# Editing a minibinder against a DUF4242 domain-containing protein

The target was a DUF4242 domain-containing protein from Pseudomonadota.

Target sequence: MKTAFHPLRTLAVAALCALTLSGTALARDIGDTTSTNHRYVIQRSFPKGALDGLDAATKAKVNQTNARFGVKWLMSFANGDKTKTFCVYEGPTEAAIREAAKANHLPVDSITEVPVTLDAH

Starting binder sequence: SDLKKRLEELYEELRDLLEELRKEPTPETQREFEEALEEVAELAEDEPWGMMVVDMYQEQYNRAVNQ

Predicted complex (target, then binder):
């Protein structure tokens, strides 16, 4: 006899509520979807080899942790042996960027807000 | 420094052992990995990047032995 144990209710409810709340209902107040988030470059230092093991699961954990602070990792650039990184982030404040780095156990040499975009176009 | 050199050796060892663990987890390979990771944790105890590296390899180990 299957009692139809669909743990439907286990999962999605809280997340769906958060999504509907953050949806189009708030979009008007923040303009035409232009984020109030600010962009930062974080410089970090590592010993050679420390980042060689970086894999998709580790990156996913970093993204999940960042999300708790409203922080989003966009991309990183590194020198040849990956001992210095320049990580591009978005977040509501520099303090949020620092707290996310602390929670991820990532070093921070400096954080520079970079609100202006210059591209080759 | 001697610390950076030893850590580089340990990182290479950890990655090699993970490849072996992913193919076949054996008690010997598991012990070797655990010992190497413990040494990284000790050497990097006060380093700002230390917990990130240890947590990363610990999670990869857990996934490899529980596959």
């Amino acid at each position: 006899m299957k009692t139809a144990f669909h743990p439907l209710r286990t999962l999605a409810v809280a997340a769906l509520c958060a999504l509907t709340l953050s949806g189009t209902a708030l979009a008007r107040d923040i303009g035409d979807t232009t984020s109030t988030n600010h962009r930062y470059v974080i410089q970090r230092s590592f010993p050679k080899g420390a980042l060689d093991g970086l894999d998709a699961a580790t990156k996913a954990k970093v993204n999940q942790t960042n999300a708790r602070f409203g922080v989003k990792w966009l991309m990183s650039f590194a020198n040849g042996d990956k001992t210095k990184t320049f990580c591009v982030y978005e977040g509501p404040t520099e303090a949020a960027i620092r707290e996310a780095a602390k929670a991820n156990h990532l070093p921070v040499d400096s954080i520079t807000e970079v609100p202006v975009t210059l591209d080759a176009h | 420094s001697d610390l950076k050199k030893r850590l580089e050796e340990l990182y290479e060892e950890l990655r090699d052992l993970l490849e072996e663990l992913r193919k076949e987890p054996t008690p010997e390979t598991q012990r070797e990995f655990e010992e190497a990771l413990e040494e990284v944790a000790e050497l990097a105890e006060d380093e700002p990047w230390g917990m990130m590296v240890v947590d990363m390899y610990q999670e990869q180990y857990n996934r490899a032995v529980n596959q």

None of these binders was made or tested, and all structures and binding effects described here were computed.

1. What Y57->W produced in the binder was far weaker predicted binding than that of the starting design. Y57, on helix 3, had rested against G53 in a target loop, whereas the tryptophan variant could not be placed reliably on the target. Glycine has no side chain, so a ring packed against it lies close to the backbone, where the larger indole may not have fitted. The starting design remained the best design so far.

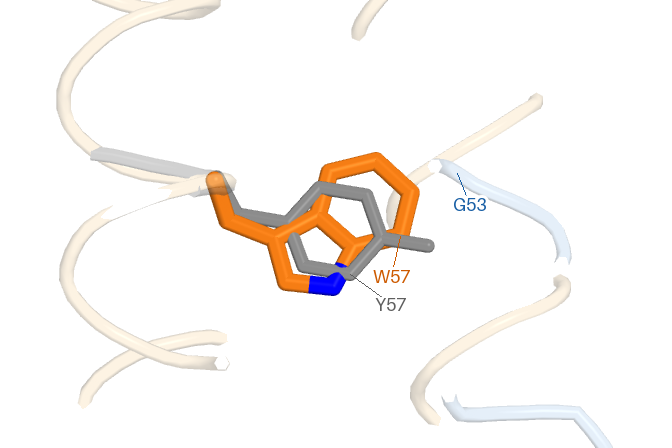
Y57->W near target G53, with the variant laid onto the earlier pose, the old side chain in gray, the new one in orange and the target in blue. Here and below, any dashes link polar atoms that lie close in one sampled model; only those that persist from model to model count as bonds in the text.

2. Benchmarked against the best design so far, the variant with K4->D and Q60->I ranked lower for predicted binding. Binder position 4 made no lasting contact in either form. Binder Q60 had hydrogen-bonded to target D55 and the backbone of target G53; isoleucine still touched D55 but could form neither bond. That loss was the likelier cause, although the edits were not separated.

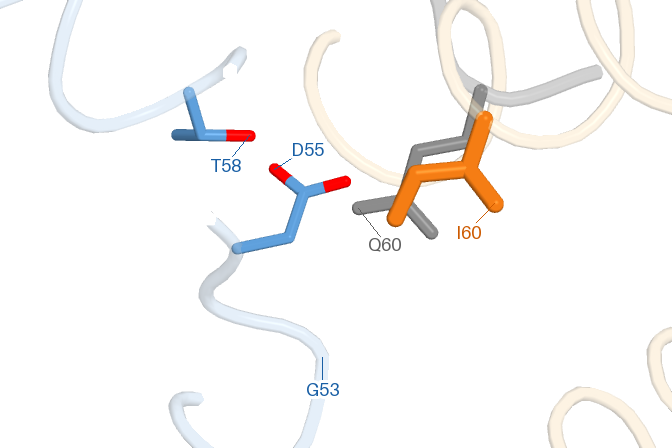
Q60->I beside target G53, D55 and T58.

3. The predicted verdict on M56->I in the binder was greatly worsened binding. M56, on helix 3, had lain across target G53, L54 and T58, and with isoleucine no dependable complex emerged. Both side chains are hydrophobic, but methionine is long and flexible while isoleucine branches next to the backbone, so reach and shape probably mattered here.

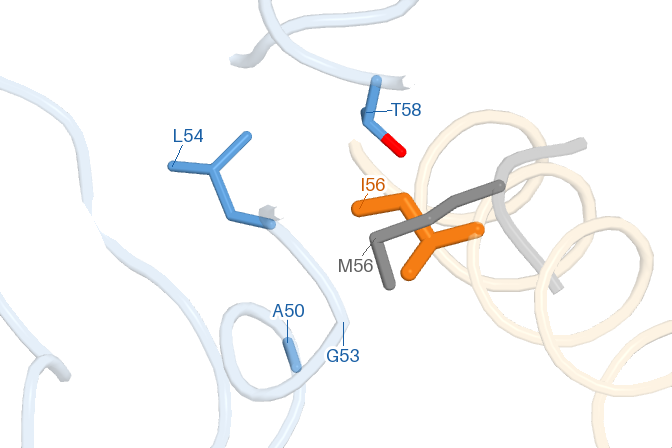
M56->I among target A50, G53, L54 and T58.

4. The E8->D variant was compared with the best design so far, and its predicted binding was judged far worse. E8, on binder helix 1, had leaned against target K48, but the variant's position on the target was uncertain. Aspartate keeps the negative charge and is one methylene shorter, which suggested that charge alone was insufficient at this site.

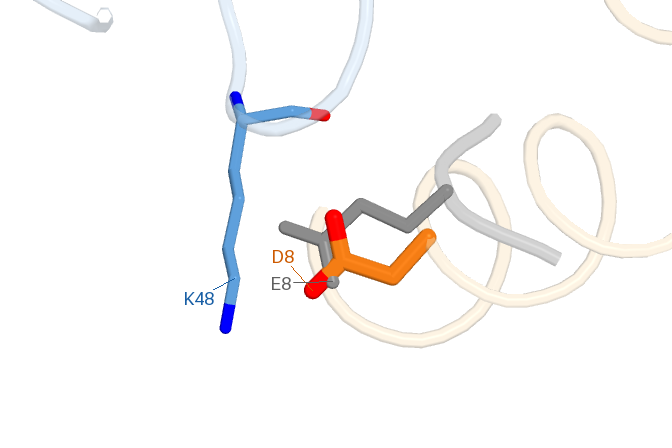
E8->D next to target K48.

5. Under V53->E, binding to the target was predicted to be much worse. Binder V53 had met the methyl group of target A50, and the glutamate variant yielded no trustworthy bound arrangement. A carboxylate is costly to remove from water, and this nonpolar contact presumably offered nothing in return.

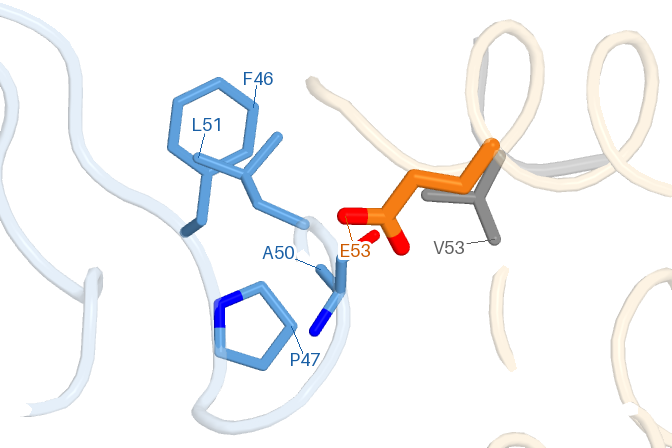
V53->E laid onto the earlier pose, with target F46, P47, A50 and L51.

6. What M51->Q and Q60->Y together produced was far weaker predicted binding. Binder M51 had touched target H105, while binder Q60 had hydrogen-bonded to target G53 and D55. The pair made the first position more polar and put a bulky ring at the second. Either could have been disruptive, and the modelled complex was too uncertain to distinguish them.

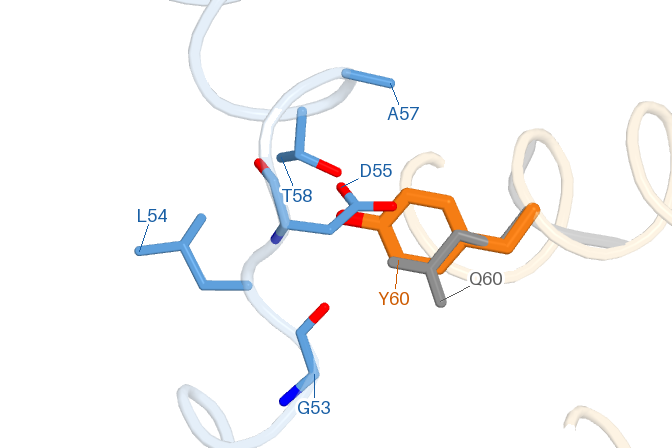
Q60->Y laid onto the earlier pose, with target G53, L54, D55, A57 and T58.

7. Benchmarked against the best design so far, the W49->Y variant ranked about equally for predicted binding. Tyrosine kept the tryptophan's contacts with target F46 and P47 but lost P107, and binder M52 lost target F46 and H105. Meanwhile, binder K4 reached target P47, and binder E8 gained a hydrogen bond to the backbone of target K48. Gains and losses may have balanced, and the edit was not kept.

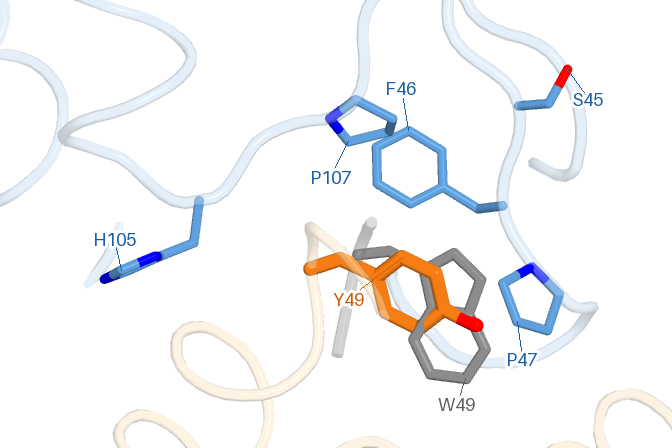
W49->Y near target F46, P47, H105 and P107.

8. The computed verdict on R15->N in the binder was sharply worsened binding. R15, on helix 1, had lain against target D52 and formed a salt bridge with it, whereas the variant had no convincing placement. Asparagine is neutral and much shorter, so it probably lacked both the charge and the reach to engage that carboxylate.

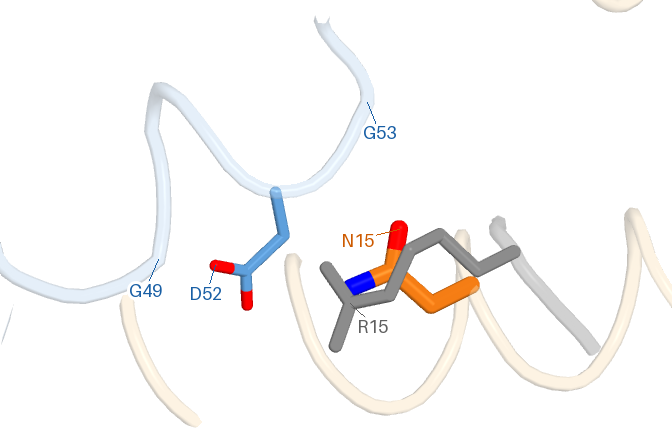
R15->N beside target G49, D52 and G53.

9. The variant combining M56->I and Q60->N was compared with the best design so far, and its predicted binding was judged worse. Binder I56 retained target G53 and L54 but missed T58; binder N60 kept the backbone hydrogen bond to G53 but lost target D55. Both replacements apparently fell short. Elsewhere, binder Y11 gained target P47, and binder Y57 hydrogen-bonded to the backbone of target G49. These adjustments may explain why the pair fared less badly than M56->I alone.

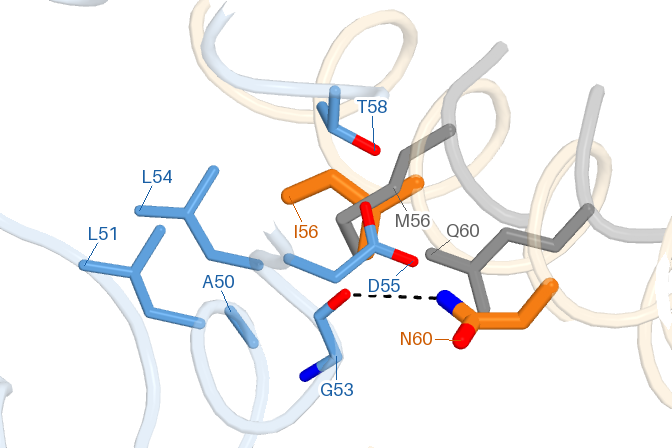
M56->I and Q60->N with target G53, L54, D55 and T58.

10. Under R15->Q and Q60->Y, predicted binding was far worse, and no reliable complex was obtained. Neutral glutamine could not reproduce the salt bridge to target D52, and tyrosine removed the amide that had bonded to target G53 and D55. Polar contacts on both binding helices were thus altered at once, leaving each edit's share unknown.

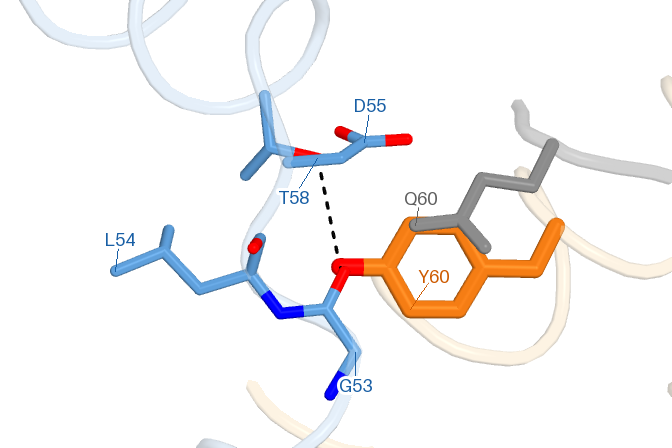
Q60->Y near target G53, L54, D55 and T58.

11. What Y57->H produced was weaker modelled binding. Histidine did not maintain the tyrosine's contact with target G53. Binder R15 and Q60 also lost their packing against target D52 and D55, respectively. Since both a larger ring and a smaller, more polar one had done worse, tyrosine seemed well matched to this stretch of loop.

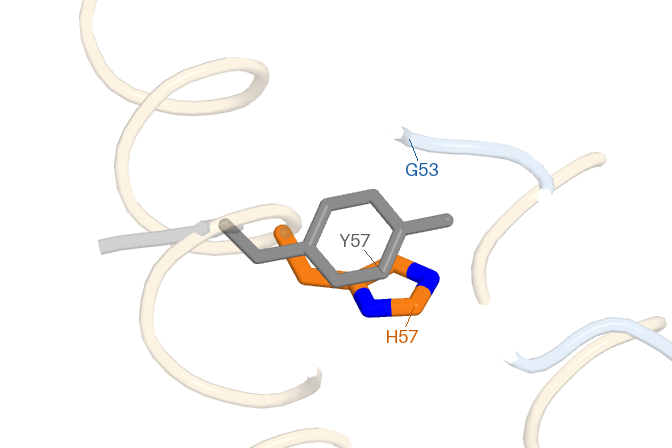
Y57->H next to target G53.

12. Benchmarked against the best design so far, still the starting sequence, the Q60->K variant ranked far lower for predicted binding. Lysine might have seemed a natural partner for target D55, yet the variant found no well-defined seat. Glutamine's amide can both donate and accept hydrogen bonds, and its fit to target G53 and D55 probably counted for more than an opposite charge.

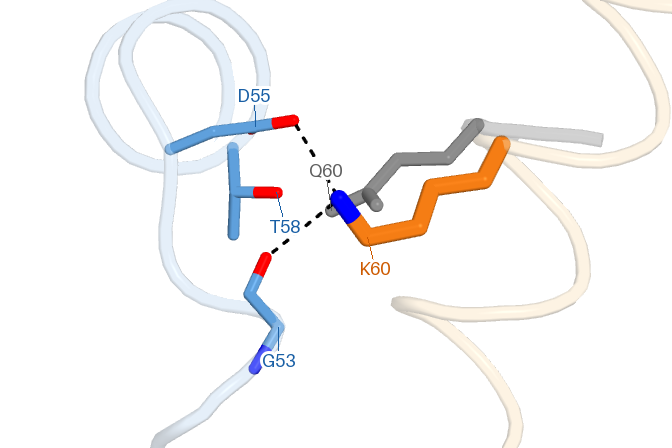
Q60->K beside target G53, D55 and T58.

13. The predicted verdict on E19->S with M52->F in the binder was greatly improved binding. Binder M52 had touched target F46, H105 and L106. Phenylalanine gave up F46, kept the others and added L54, T58 and V62, although binder V53 lost target A50. The rigid ring plausibly filled a largely hydrophobic patch spanning two target loops and a helix. Binder position 19 had no persistent contact before or after, making F52 the likelier contributor, but neither edit was tried alone. Both were carried forward.

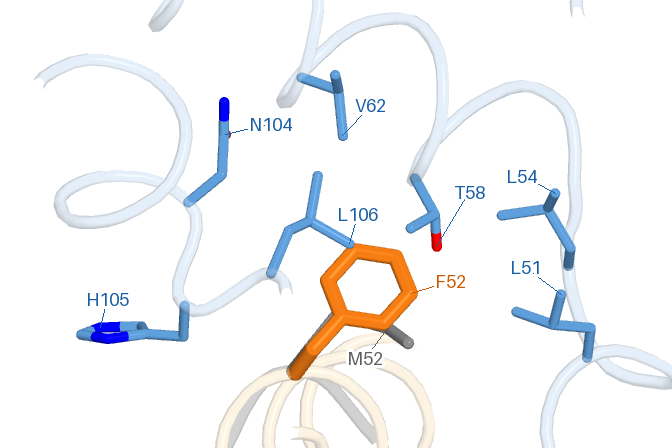
M52->F among target L54, T58, V62, H105 and L106.

14. The variant with L7->K and R15->E was compared with the new best design so far, and its predicted binding was judged far worse. Binder position 7 had no stable contact in either form. Binder E15 only grazed target D52 and G53, and the salt bridge was gone, although binder V53 regained target A50. Repulsion between the carboxylates was a reasonable explanation, but replacing a leucine with lysine could also have disturbed the binder's own packing. Both edits were discarded.

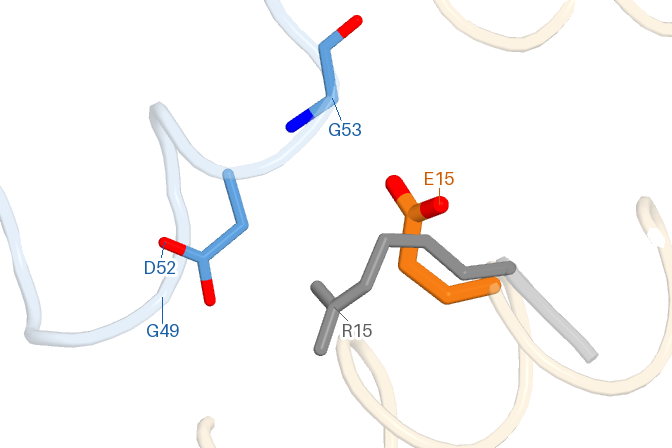
R15->E near target G49, D52 and G53.

15. Under F52->M and M56->I, computed binding was far worse, and the binder's placement became uncertain. The first edit removed the ring that had reached target L54, T58 and V62; the second shortened its neighbour over target G53, L54 and T58. This sequence differed from that of trial 3 only by binder S19, so the serine appeared unable to rescue I56. Neither edit was retained.

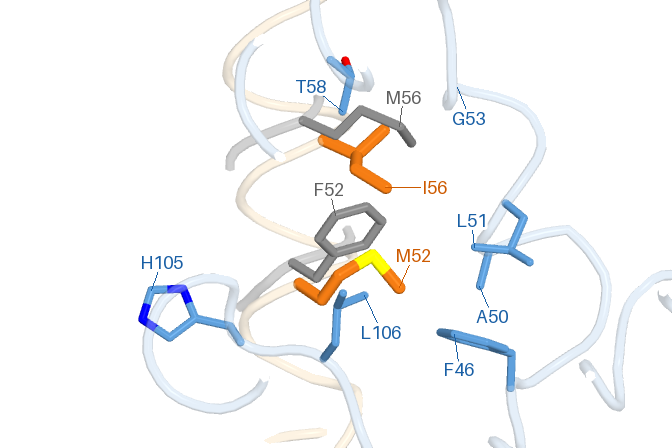
F52->M and M56->I with target F46, G53, T58, H105 and L106.

16. What W49->S produced was tighter predicted binding, and the edit was carried forward. Serine still touched target F46 and P107 but released P47, which binder K4 and E8 now contacted. E8 also gained a hydrogen bond to the backbone of target K48, while binder P48 lost target P107 and binder M56 lost target L54. Removing the bulky indole may have let helix 1 settle against the loop. However, W49->Y had brought similar gains without a benefit, so the contacts explained the result only partly.

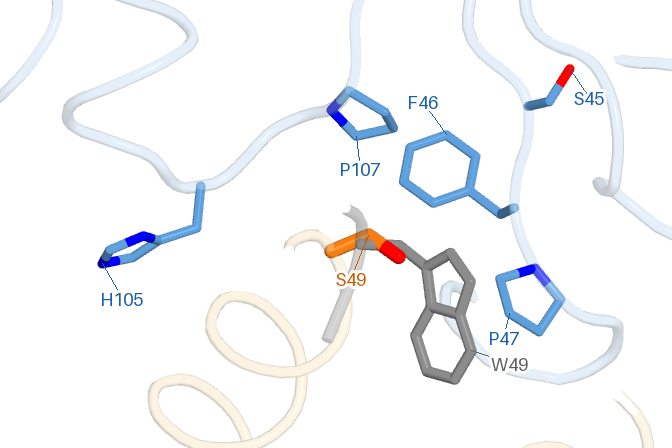
W49->S near target F46, P47, H105 and P107.

17. Benchmarked against the best design so far, the binder's D55->G variant ranked about equally for predicted binding. The aspartate had only brushed target H105, glycine made no consistent contact, and binder M56 recovered target L54. This peripheral side chain appeared to contribute little, and the edit was not adopted.

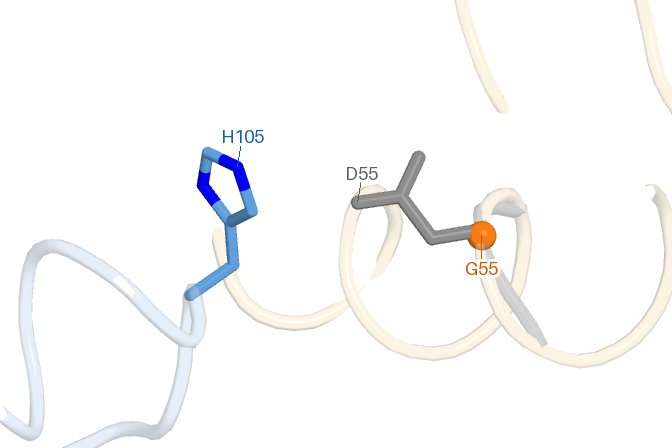
Binder D55->G next to target H105.

18. The predicted verdict on S49->T in the binder was essentially steady binding. Threonine kept the contact with target P107 and exchanged F46 for L106. The site seemed to accommodate an extra methyl group without profiting from it, so serine stayed.

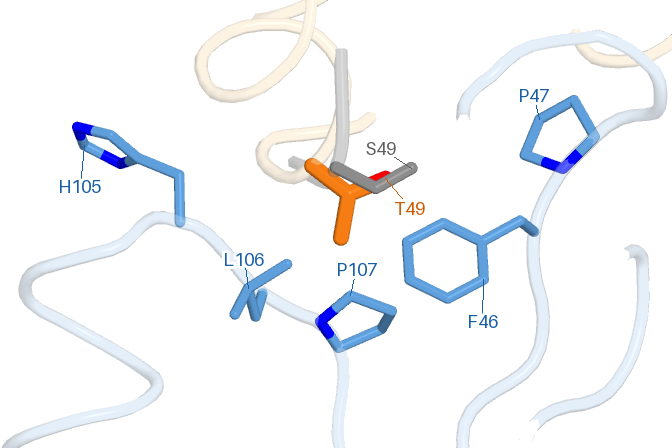
S49->T among target F46, P47, H105, L106 and P107.

The best design overall came from trial 16 and carried E19->S, W49->S and M52->F. Its predicted binding was far better than that of the starting design, and its interface was modelled with confidence.

Final binder sequence: SDLKKRLEELYEELRDLLSELRKEPTPETQREFEEALEEVAELAEDEPSGMFVVDMYQEQYNRAVNQ

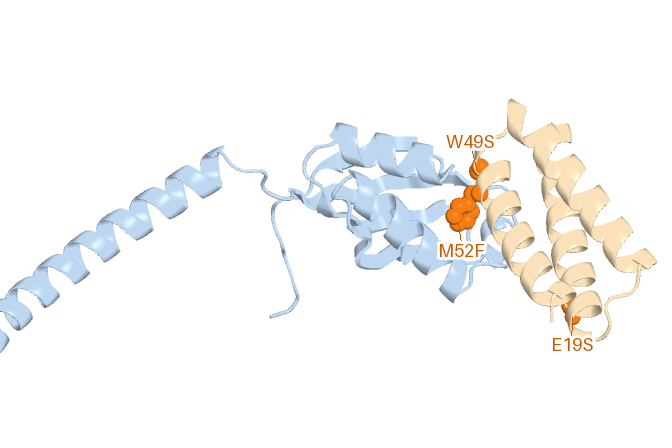
The whole final complex, with the target in pale blue, the binder in pale orange and the side chains that differ from the start as orange spheres.

The predictions favored a binder that held the target's F46 to D55 stretch with helices 1 and 3. On helix 3, they favored the design with phenylalanine at 52, against target L54, T58, V62, H105 and L106, although that residue arrived together with S19. Around it, the preferred binder side chains were a flexible methionine at 56, a nonpolar valine at 53 facing target A50, tyrosine at 57 over target G53, and glutamine at 60 for hydrogen bonds to target G53 and D55. Binder position 49 did best with a small serine or threonine. Binder M51 touched target H105 but was never edited alone.

On helix 1, the predictions favored arginine at 15 for the salt bridge to target D52, and glutamate at 8, long enough to reach target P47 and K48. Binder K4, L7 and Y11 also lay against target P47 in the final model, but their individual worth was not established. The changes to avoid, by these predictions, were removing or reversing the charge at binder position 15, introducing charge at 53 or 60, resizing the ring at 57, and shortening the side chain at 8 or 56, even with a chemically similar residue.